How does an antibody hold on to a helical surface crowded with acidic side chains? Carboxylates are costly to take out of water unless they gain hydrogen bonds or a countercharge, while the leucines and phenylalanine among them need nonpolar cover. This is the problem posed by a site on the GAK system XXXCH domain-containing protein from Desulfonatronum.

Target sequence: MNFPALKNQMQELFLAIQQAADSGELPALNEVASFLQATEKMTINAQEAWHSEAEDFLHLTRQLHMVVKKRNVQEAVLLLDALRDAQEFCHRSFKSES

Starting antibody Fv: VH: EVQLQQSGPELVQPGASVKISCKTSGYFFLFVIMHWVKQSHGKSLEWIGGIHPGSGAASYKQSFKDKATLTVDKSSSTAYMELNSLTSEDSAVYYCATLGLRYWGQGTLVTVSA VL: DILLTQSPAILSVSPGERVSFSCRASQSINSSLHWFQQRINGSPRLLIEYKSKLASGIPSRFSGSGSGTDFTLTINSVESEDIADYYCQQSYSYPRTFGSGTKLEIK

Predicted structure:
């Protein structure tokens, strides 16, 4: 697994998902599904020091995927705010691996 | 610097409505959820709901869906919460908070009395 | 909804003592637990985010630990300005929920 490539993929997907939600649109389900898959890979490979933080992020991403499947824009926007908040914390936790 | 300035205290009669404002500065208002939180005297904090100012999308805790309405005015970077059909149980301090729950307004005391 | 149980309701200590606040979640919330301080007539103030990260501007005498369901806030040498109510709060799931609080008093 190439961790820098996975991180770049996650960043690109997250940006696209955020842009849709900021426009009041439902994020694309295929992009959210790909983001979830990338988050699962990151969590499996997480070192002990940040594995708990990765699991928190994964939990929010799973909820996002569920609400997007149900086409609930309001809850998706709420979950993306929580993910944005958690992203800064995970970014600091992951920086030593790149 | 991030600032959240709430409107002043309200003394209202049962059955009335009140609209609380939260004027913001120092961050990208349109892109970050504004949260609202209730604190009754002698009780803990309770999340009411949140609104995305850019899209207007709002979500509420189930117990507040018929009580609170969240809106924004994009041009003034101001968020609002309206509470309807007030009872003594609605007497509390109400906060706006944003960037997660990192920055808080000073609180707005609502007192409902006959 | 995720219930956060704080204990004890009141802690009474002398200046300079080490004090610990307990928060237990009704289910695992991994590290999505945050701590707030609220002084009398004040707004909540973020102390600790994600179980152990010290928020900006918070003195180093504050620390957080734990994970899963059991979390602890510690003040390693209490000062008079620390008289306040302390709340835990989770961001693992919506609705966001808070503990019932622990009041810190000085003997």
């Amino acid at each position: 697994m190439n961790f820098p490539a996975l991180k770049n993929q996650m960043q690109e997907l997250f940006l696209a998902i955020q842009q849709a939600a900021d426009s009041g649109e439902l994020p694309a389900l295929n992009e959210v599904a790909s983001f979830l898959q990338a988050t699962e890979k990151m969590t499996i490979n997480a070192q002990e020091a940040w594995h708990s933080e990765a699991e928190d992020f994964l939990h929010l991403t799973r909820q996002l995927h569920m609400v997007v499947k149900k086409r609930n824009v309001q809850e998706a926007v709420l979950l993306l705010d929580a993910l944005r908040d958690a992203q800064e914390f995970c970014h600091r936790s992951f920086k030593s691996e790149s | 610097e991030v600032q959240l300035q709430q409107s002043g205290p309200e003394l209202v009669q049962p059955g009335a409505s009140v609209k609380i404002s939260c004027k913001t500065s120092g961050y990208f208002f349109l892109f970050v959820i504004m949260h609202w939180v209730k604190q009754s005297h002698g009780k803990s904090l309770e999340w009411i709901g949140g609104i995305h100012p850019g899209s207007g999308a709002a979500s509420y805790k189930q117990s507040f869906k018929d009580k609170a309405t969240l809106t924004v005015d994009k041009s003034s970077s101001t968020a609002y919460m309206e509470l309807n059909s007030l009872t003594s149980e609605d007497s509390a301090v109400y906060y706006c908070a944003t960037l997660g729950l990192r920055y808080w307004g000073q609180g707005t005391l609502v007192t409902v009395s006959a | 909804d995720i219930l956060l149980t704080q204990s004890p309701a009141i802690l009474s200590v002398s200046p300079g003592e080490r004090v610990s606040f307990s928060c237990r979640a009704s289910q695992s919330i991994n590290s999505s637990l945050h701590w707030f301080q609220q002084r009398i007539n004040g707004s909540p103030r973020l102390l600790i985010e994600y179980k152990s990260k010290l928020a900006s501007g918070i003195p180093s005498r504050f620390s957080g630990s734990g994970s899963g369901t059991d979390f602890t806030l510690t003040i390693n040498s209490v000062e008079s300005e620390d008289i306040a109510d302390y709340y835990c709060q989770q961001s693992y799931s919506y609705p966001r929920t808070f503990g019932s609080g622990t009041k810190l008093e000085i003997k």

Nothing here is measured in a lab: both the structures and the effect of each change are computed predictions. Each design modifies the baseline, meaning the best design so far. Binder residues are marked HC (heavy chain) or LC (light chain), and unmarked residues are the target's. Numbering is sequential along each chain.

## Design 1

If LC S31Y + LC Y92Q goes ahead, the baseline is predicted to remain by far the better binder. In the starting design, LC Ser31 hydrogen-bonds to target Asp56, while LC Tyr92 rests against His59 and bonds to it and Gln63. The variant cannot be placed reliably, so either change could be responsible.

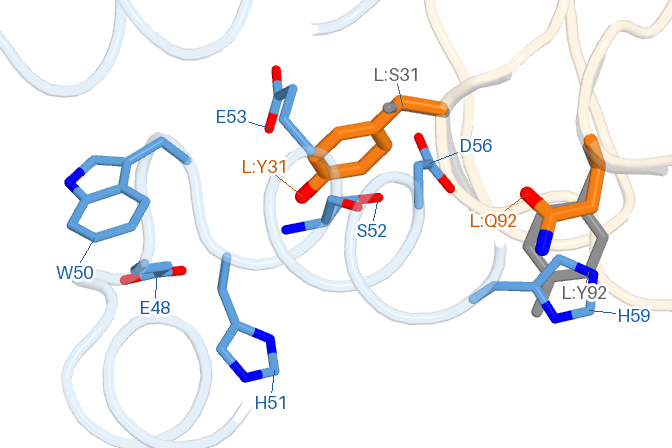
LC S31Y + LC Y92Q is overlaid on the baseline pose near target Ser52, Asp56 and His59, with old side chains gray, new ones orange and target residues blue. In every panel, a dashed line is a polar contact in that particular model; the discussion ignores those that don't recur across predictions.

## Design 2

For the HC S55F + HC G100N variant, predicted affinity holds about steady, and the baseline stays. Both original residues only graze the target. HC Phe55 now covers Ala21 through Gly24, and HC Asn100 hydrogen-bonds to Asp85, but HC His52 loses its hold on Asp22. The gains and losses may cancel.

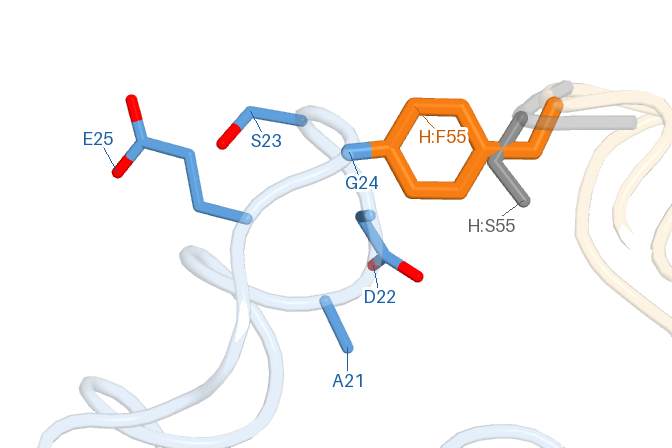
HC S55F is shown beside target Ala21, Asp22, Ser23 and Gly24.

## Design 3

Predicted affinity for the HC R102L + LC Y94L variant goes up sharply, making it the new baseline. HC Arg102 gives up its salt bridge to Asp85, and the replacing leucine finds no lasting contact. LC Leu94 lies against Leu78 and Leu79, as the tyrosine does.

Asp85, however, gains a salt bridge from LC Arg96 and a backbone hydrogen bond from HC Gly100, while LC Asn30 bonds to the backbone of Ser52. The loops may be settling into a better fit, though neither change can be credited alone. When removing a salt bridge, check whether another residue takes over.

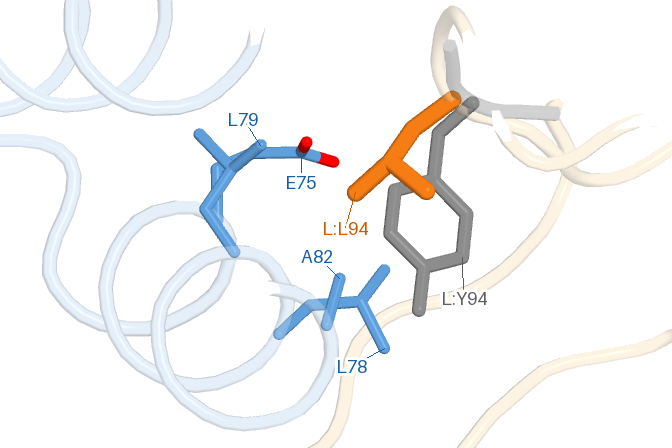
LC Y94L is shown with target Glu75, Leu78, Leu79 and Ala82.

## Design 4

With HC G100Y + LC Y50I, modelled binding drops steeply. In the baseline, the HC Gly100 backbone bonds to Asp85 and LC Tyr50 leans on Phe89. No dependable complex emerges for the variant. A bulky ring may crowd the heavy-chain loop, or isoleucine may be a poor substitute for an aromatic partner to Phe89.

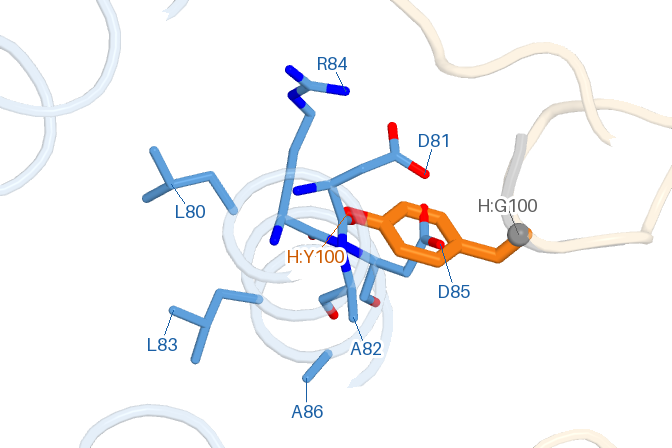
HC G100Y is overlaid on the baseline pose near target Asp81, Arg84 and Asp85.

## Design 5

HC V32L + LC Y50F, applied to the baseline, yields a much looser predicted binder. HC Val32 only brushes Asp81 and Arg84, and LC Tyr50 contacts Phe89. Adding one carbon and removing one hydroxyl look like conservative changes, yet the pose becomes uncertain, and the old contacts do not explain why.

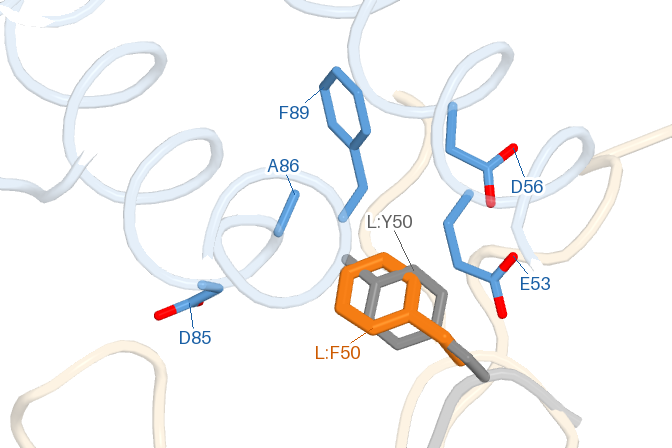
LC Y50F is shown among target Asp56, Asp85, Ala86 and Phe89.

## Design 6

The expectation is that HC H35R + LC E49F greatly weakens binding. HC His35 hydrogen-bonds to Asp81, while the framework residue LC Glu49 touches Phe89 and forms a salt bridge with Arg92. Phenylalanine cannot keep that charge pair, and arginine may be too long for the histidine's space. Without a trustworthy pose, both explanations remain inferences.

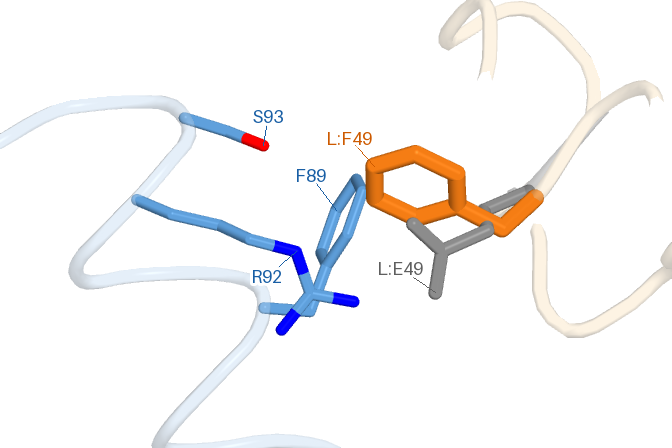
LC E49F is overlaid on the baseline pose beside target Phe89, Arg92 and Ser93.

## Design 7

If LC Y50L + LC K53L is adopted, the baseline is expected to outperform it by a wide margin. Both original side chains lie against Phe89, and the variant finds no convincing placement. Leucine is nonpolar, but it may lack the flat face of tyrosine or the reach of lysine that this contact uses.

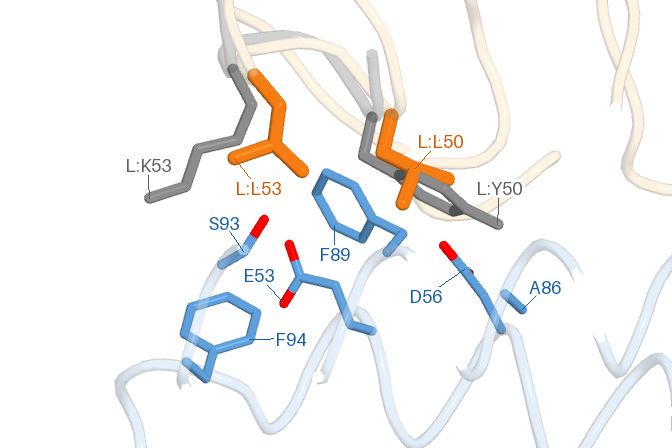
LC Y50L + LC K53L is overlaid on the baseline pose near target Asp56, Ala86 and Phe89.

## Design 8

For the HC I33V + LC S93H variant, computed affinity improves, and both changes join the baseline. HC Val33 keeps the backbone hydrogen bond and packing at Asp81 and adds contact with Leu78, as does HC Ser59. LC His93 preserves the serine's bond to His59 and also reaches Gln63, bonding to it and resting against it. A slightly smaller side chain on one side and a longer polar one on the other plausibly improve the fit, but their shares are unknown.

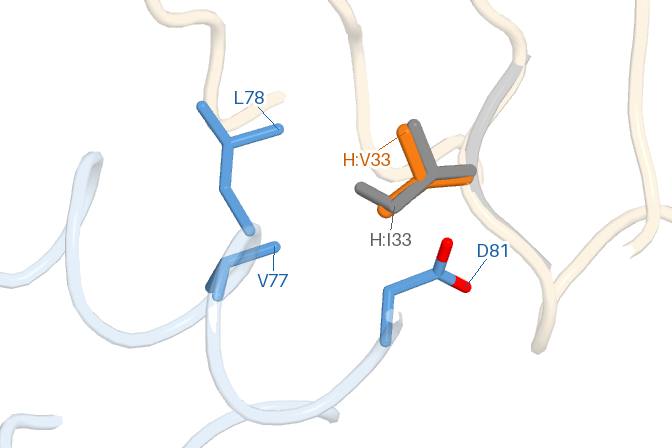
HC I33V is shown with target Val77, Leu78 and Asp81.

## Design 9

Predicted affinity for the LC S32N + LC Y92N variant falls a long way. LC Ser32 holds Asp56 through both backbone and side chain, while LC Tyr92 covers Asp56 and His59 and makes a backbone bond to Gln63. The new contacts cannot be trusted, but both changes probably disturb the surroundings of the same carboxylate.

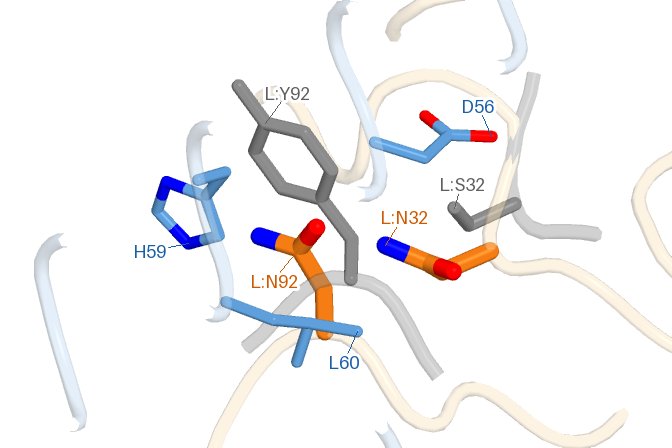
LC S32N + LC Y92N is shown near target Asp56, His59 and Leu60.

## Design 10

With HC L99D + LC S31H, predicted binding goes down sharply. HC Leu99 hardly meets Asp85. Its replacement gains a salt bridge to Arg84 but sits close to Asp85 and Glu88, where repulsion may outweigh the gain. LC His31 keeps the backbone bond to Asp56 but lacks the serine's side-chain bonds to Ser52 and Asp56. HC Gly100 also loses its bond to Asp85, so there are several plausible causes.

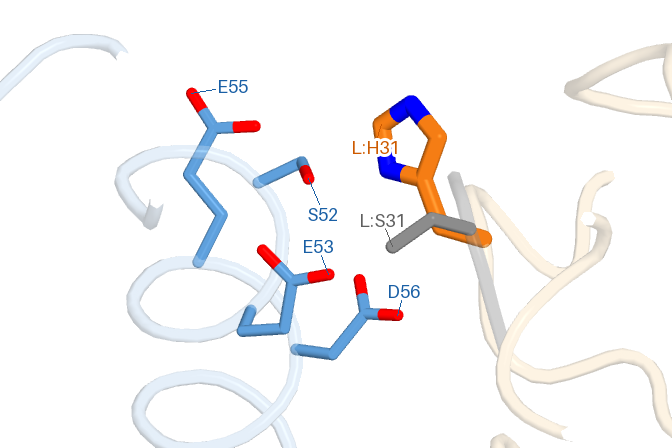
LC S31H is shown with target Ser52, Glu53, Glu55 and Asp56.

## Design 11

HC S55N + LC Y50F, applied to the baseline, is predicted to yield a looser binder. HC Asn55 turns a glancing contact into hydrogen bonds with the backbone of Ala21 and Asp22. LC Phe50 stays on Phe89 but trades Asp56 for Ala86. Meanwhile, hydrogen bonds vanish between HC Val33 and Asp81, HC Ser59 and Glu75, and HC Gly100 and Asp85. The new bonds apparently do not repay these losses.

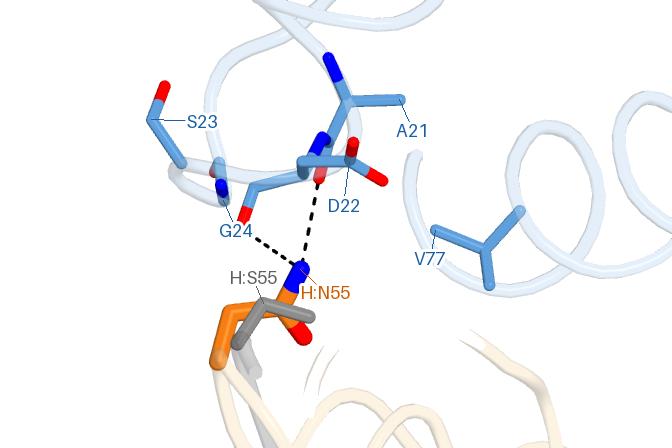
HC S55N is shown beside target Ala21, Asp22, Ser23 and Gly24.

## Design 12

The prediction is that HC S59Y + LC S32N severely weakens binding. HC Tyr59 still contacts Gln74 and Leu78 but merely rests against Glu75, where serine makes a hydrogen bond. LC Asn32 loses both bonds to Asp56, and nearby LC Asn30 loses bonds to Ser52 and Glu55. Asparagine can donate hydrogen bonds, but its geometry seems unsuited to this spot.

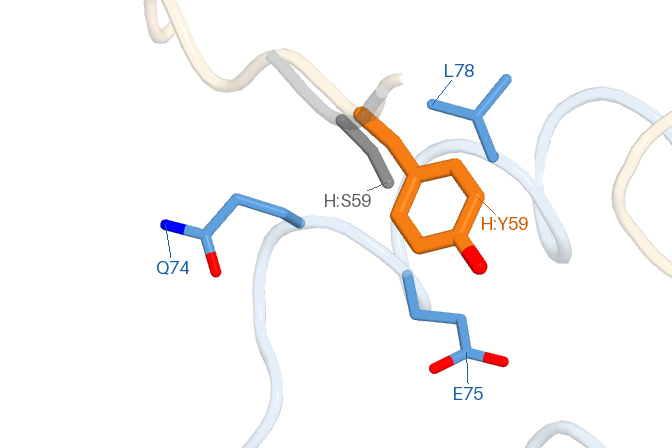
HC S59Y is shown with target Gln74, Glu75 and Leu78.

## Design 13

If LC S31K + LC S32K goes ahead, the baseline remains much the better binder in the prediction. The two serines grip Asp56 with their backbones and hydroxyls, and with lysines there is no reliable pose. Positive charge looks attractive beside an acid, but long, flexible side chains probably cannot reproduce this compact arrangement.

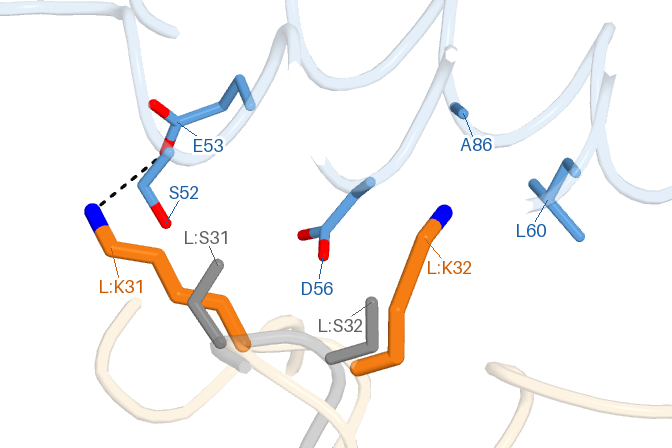
LC S31K + LC S32K is shown near target Ser52, Glu53 and Asp56.

## Design 14

For the HC S59E + LC L94V variant, modelled affinity declines. HC Glu59 keeps the packing on Gln74 and Leu78 but replaces a hydrogen bond to Glu75 with a nearby like charge. LC Val94 still meets Leu78 and Leu79, without the leucine's backbone bond to Gln63, and LC Ser31 loses its backbone bond to Asp56. Repulsion and lost bonds may both contribute.

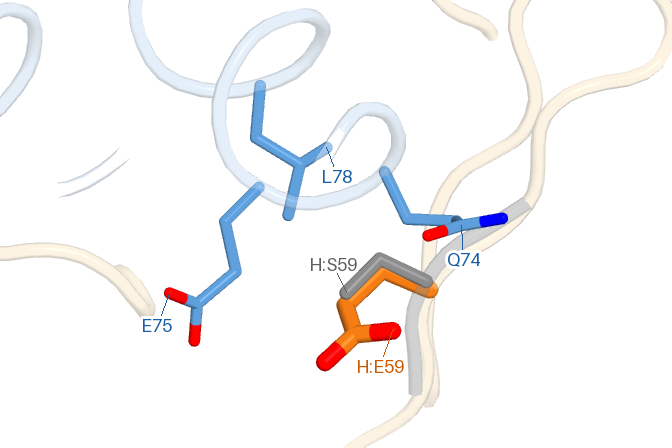
HC S59E is shown beside target Gln74, Glu75 and Leu78.

## Design 15

Predicted affinity for the LC Y50M + LC S91Y variant drops heavily. LC Met50 retains contact with Phe89 but not Asp56, and LC Tyr91, despite its bulk, only skims Leu60, as serine does. LC Lys53 comes off Phe89, LC Tyr92 comes off Asp56, and HC Val33 loses its bond to Asp81, suggesting that the disturbance spreads across both chains.

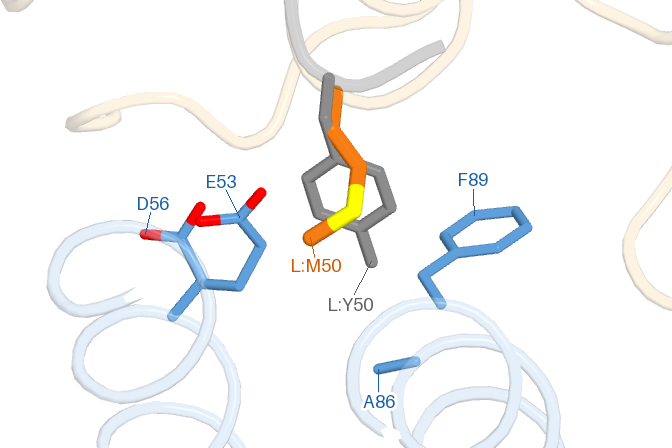
LC Y50M is shown with target Glu53, Asp56, Ala86 and Phe89.

## Design 16

With HC A58G + LC Y50F, computed binding goes down. HC position 58 scarcely reaches Gln74 before or after. LC Phe50 leaves Asp56 and lies against Asp85, Ala86 and Phe89, while HC Val33 and HC Gly100 lose their backbone bonds to Asp81 and Asp85. The same losses in design 11 point toward a role for the tyrosine hydroxyl, although LC Y50F is never tested alone.

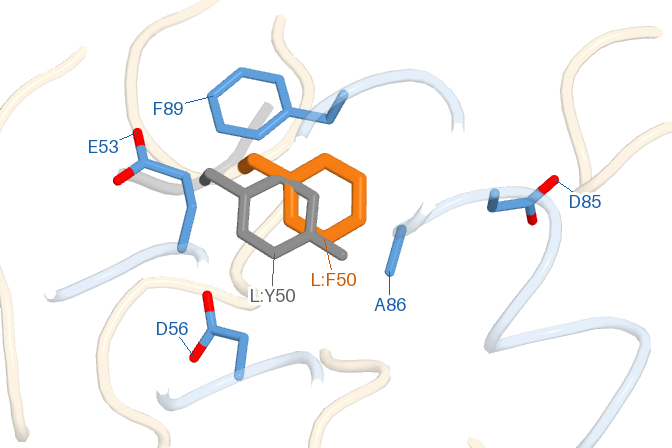
LC Y50F is shown near target Asp56, Asp85, Ala86 and Phe89.

## Design 17

HC S55G + LC S31P is expected to weaken binding greatly. HC Ser55 only grazes Ala21 through Gly24, whereas LC Ser31 bonds to Ser52 and Asp56. Proline has neither a hydroxyl nor a backbone NH to donate, which makes it the likelier cause, though no dependable structure confirms this.

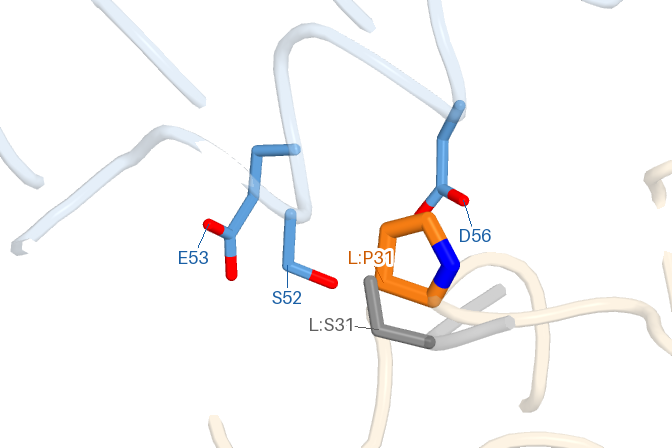
LC S31P is overlaid on the baseline pose near target Ser52, Glu53 and Asp56.

## What the predictions favor

The best overall is design 8, which carries HC I33V + HC R102L + LC S93H + LC Y94L and is predicted to bind far better than the start, with a confidently modelled interface.

Final sequence: VH: EVQLQQSGPELVQPGASVKISCKTSGYFFLFVVMHWVKQSHGKSLEWIGGIHPGSGAASYKQSFKDKATLTVDKSSSTAYMELNSLTSEDSAVYYCATLGLLYWGQGTLVTVSA VL: DILLTQSPAILSVSPGERVSFSCRASQSINSSLHWFQQRINGSPRLLIEYKSKLASGIPSRFSGSGSGTDFTLTINSVESEDIADYYCQQSYHLPRTFGSGTKLEIK

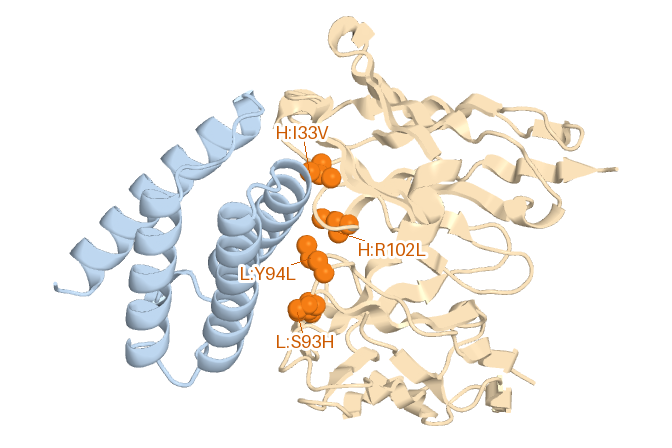
The whole final complex is shown with the target pale blue, the binder pale orange and the side chains that differ from the start as orange spheres.

Because the changes come in pairs, preferences at single positions are inferences. The predictions favor small hydrogen-bond donors around target Asp56, supplied by LC Asn30, LC Ser31 and LC Ser32. Asp81 is met by HC His35 and the HC Val33 backbone, and Asp85 by LC Arg96 and the HC Gly100 backbone, with no need for arginine at HC position 102. Polar side chains also suit Asp22 (HC His52), Glu75 (HC Ser59), and His59 and Gln63 (LC His93), while LC Glu49 pairs with Arg92.

For packing, the predictions favor HC Val33, HC Trp47 and LC Leu94 around Leu78, LC Tyr92 over Asp56 and His59, and LC Tyr50 spanning Asp56 and Phe89, with LC Lys53 alongside. They argue against larger residues or proline in place of the paired light-chain serines, against replacing LC Tyr50, and against acids at HC positions 59 and 99, near the target's own. Above all, they discourage adding contacts at the expense of the hydrogen bonds that already satisfy this site's carboxylates.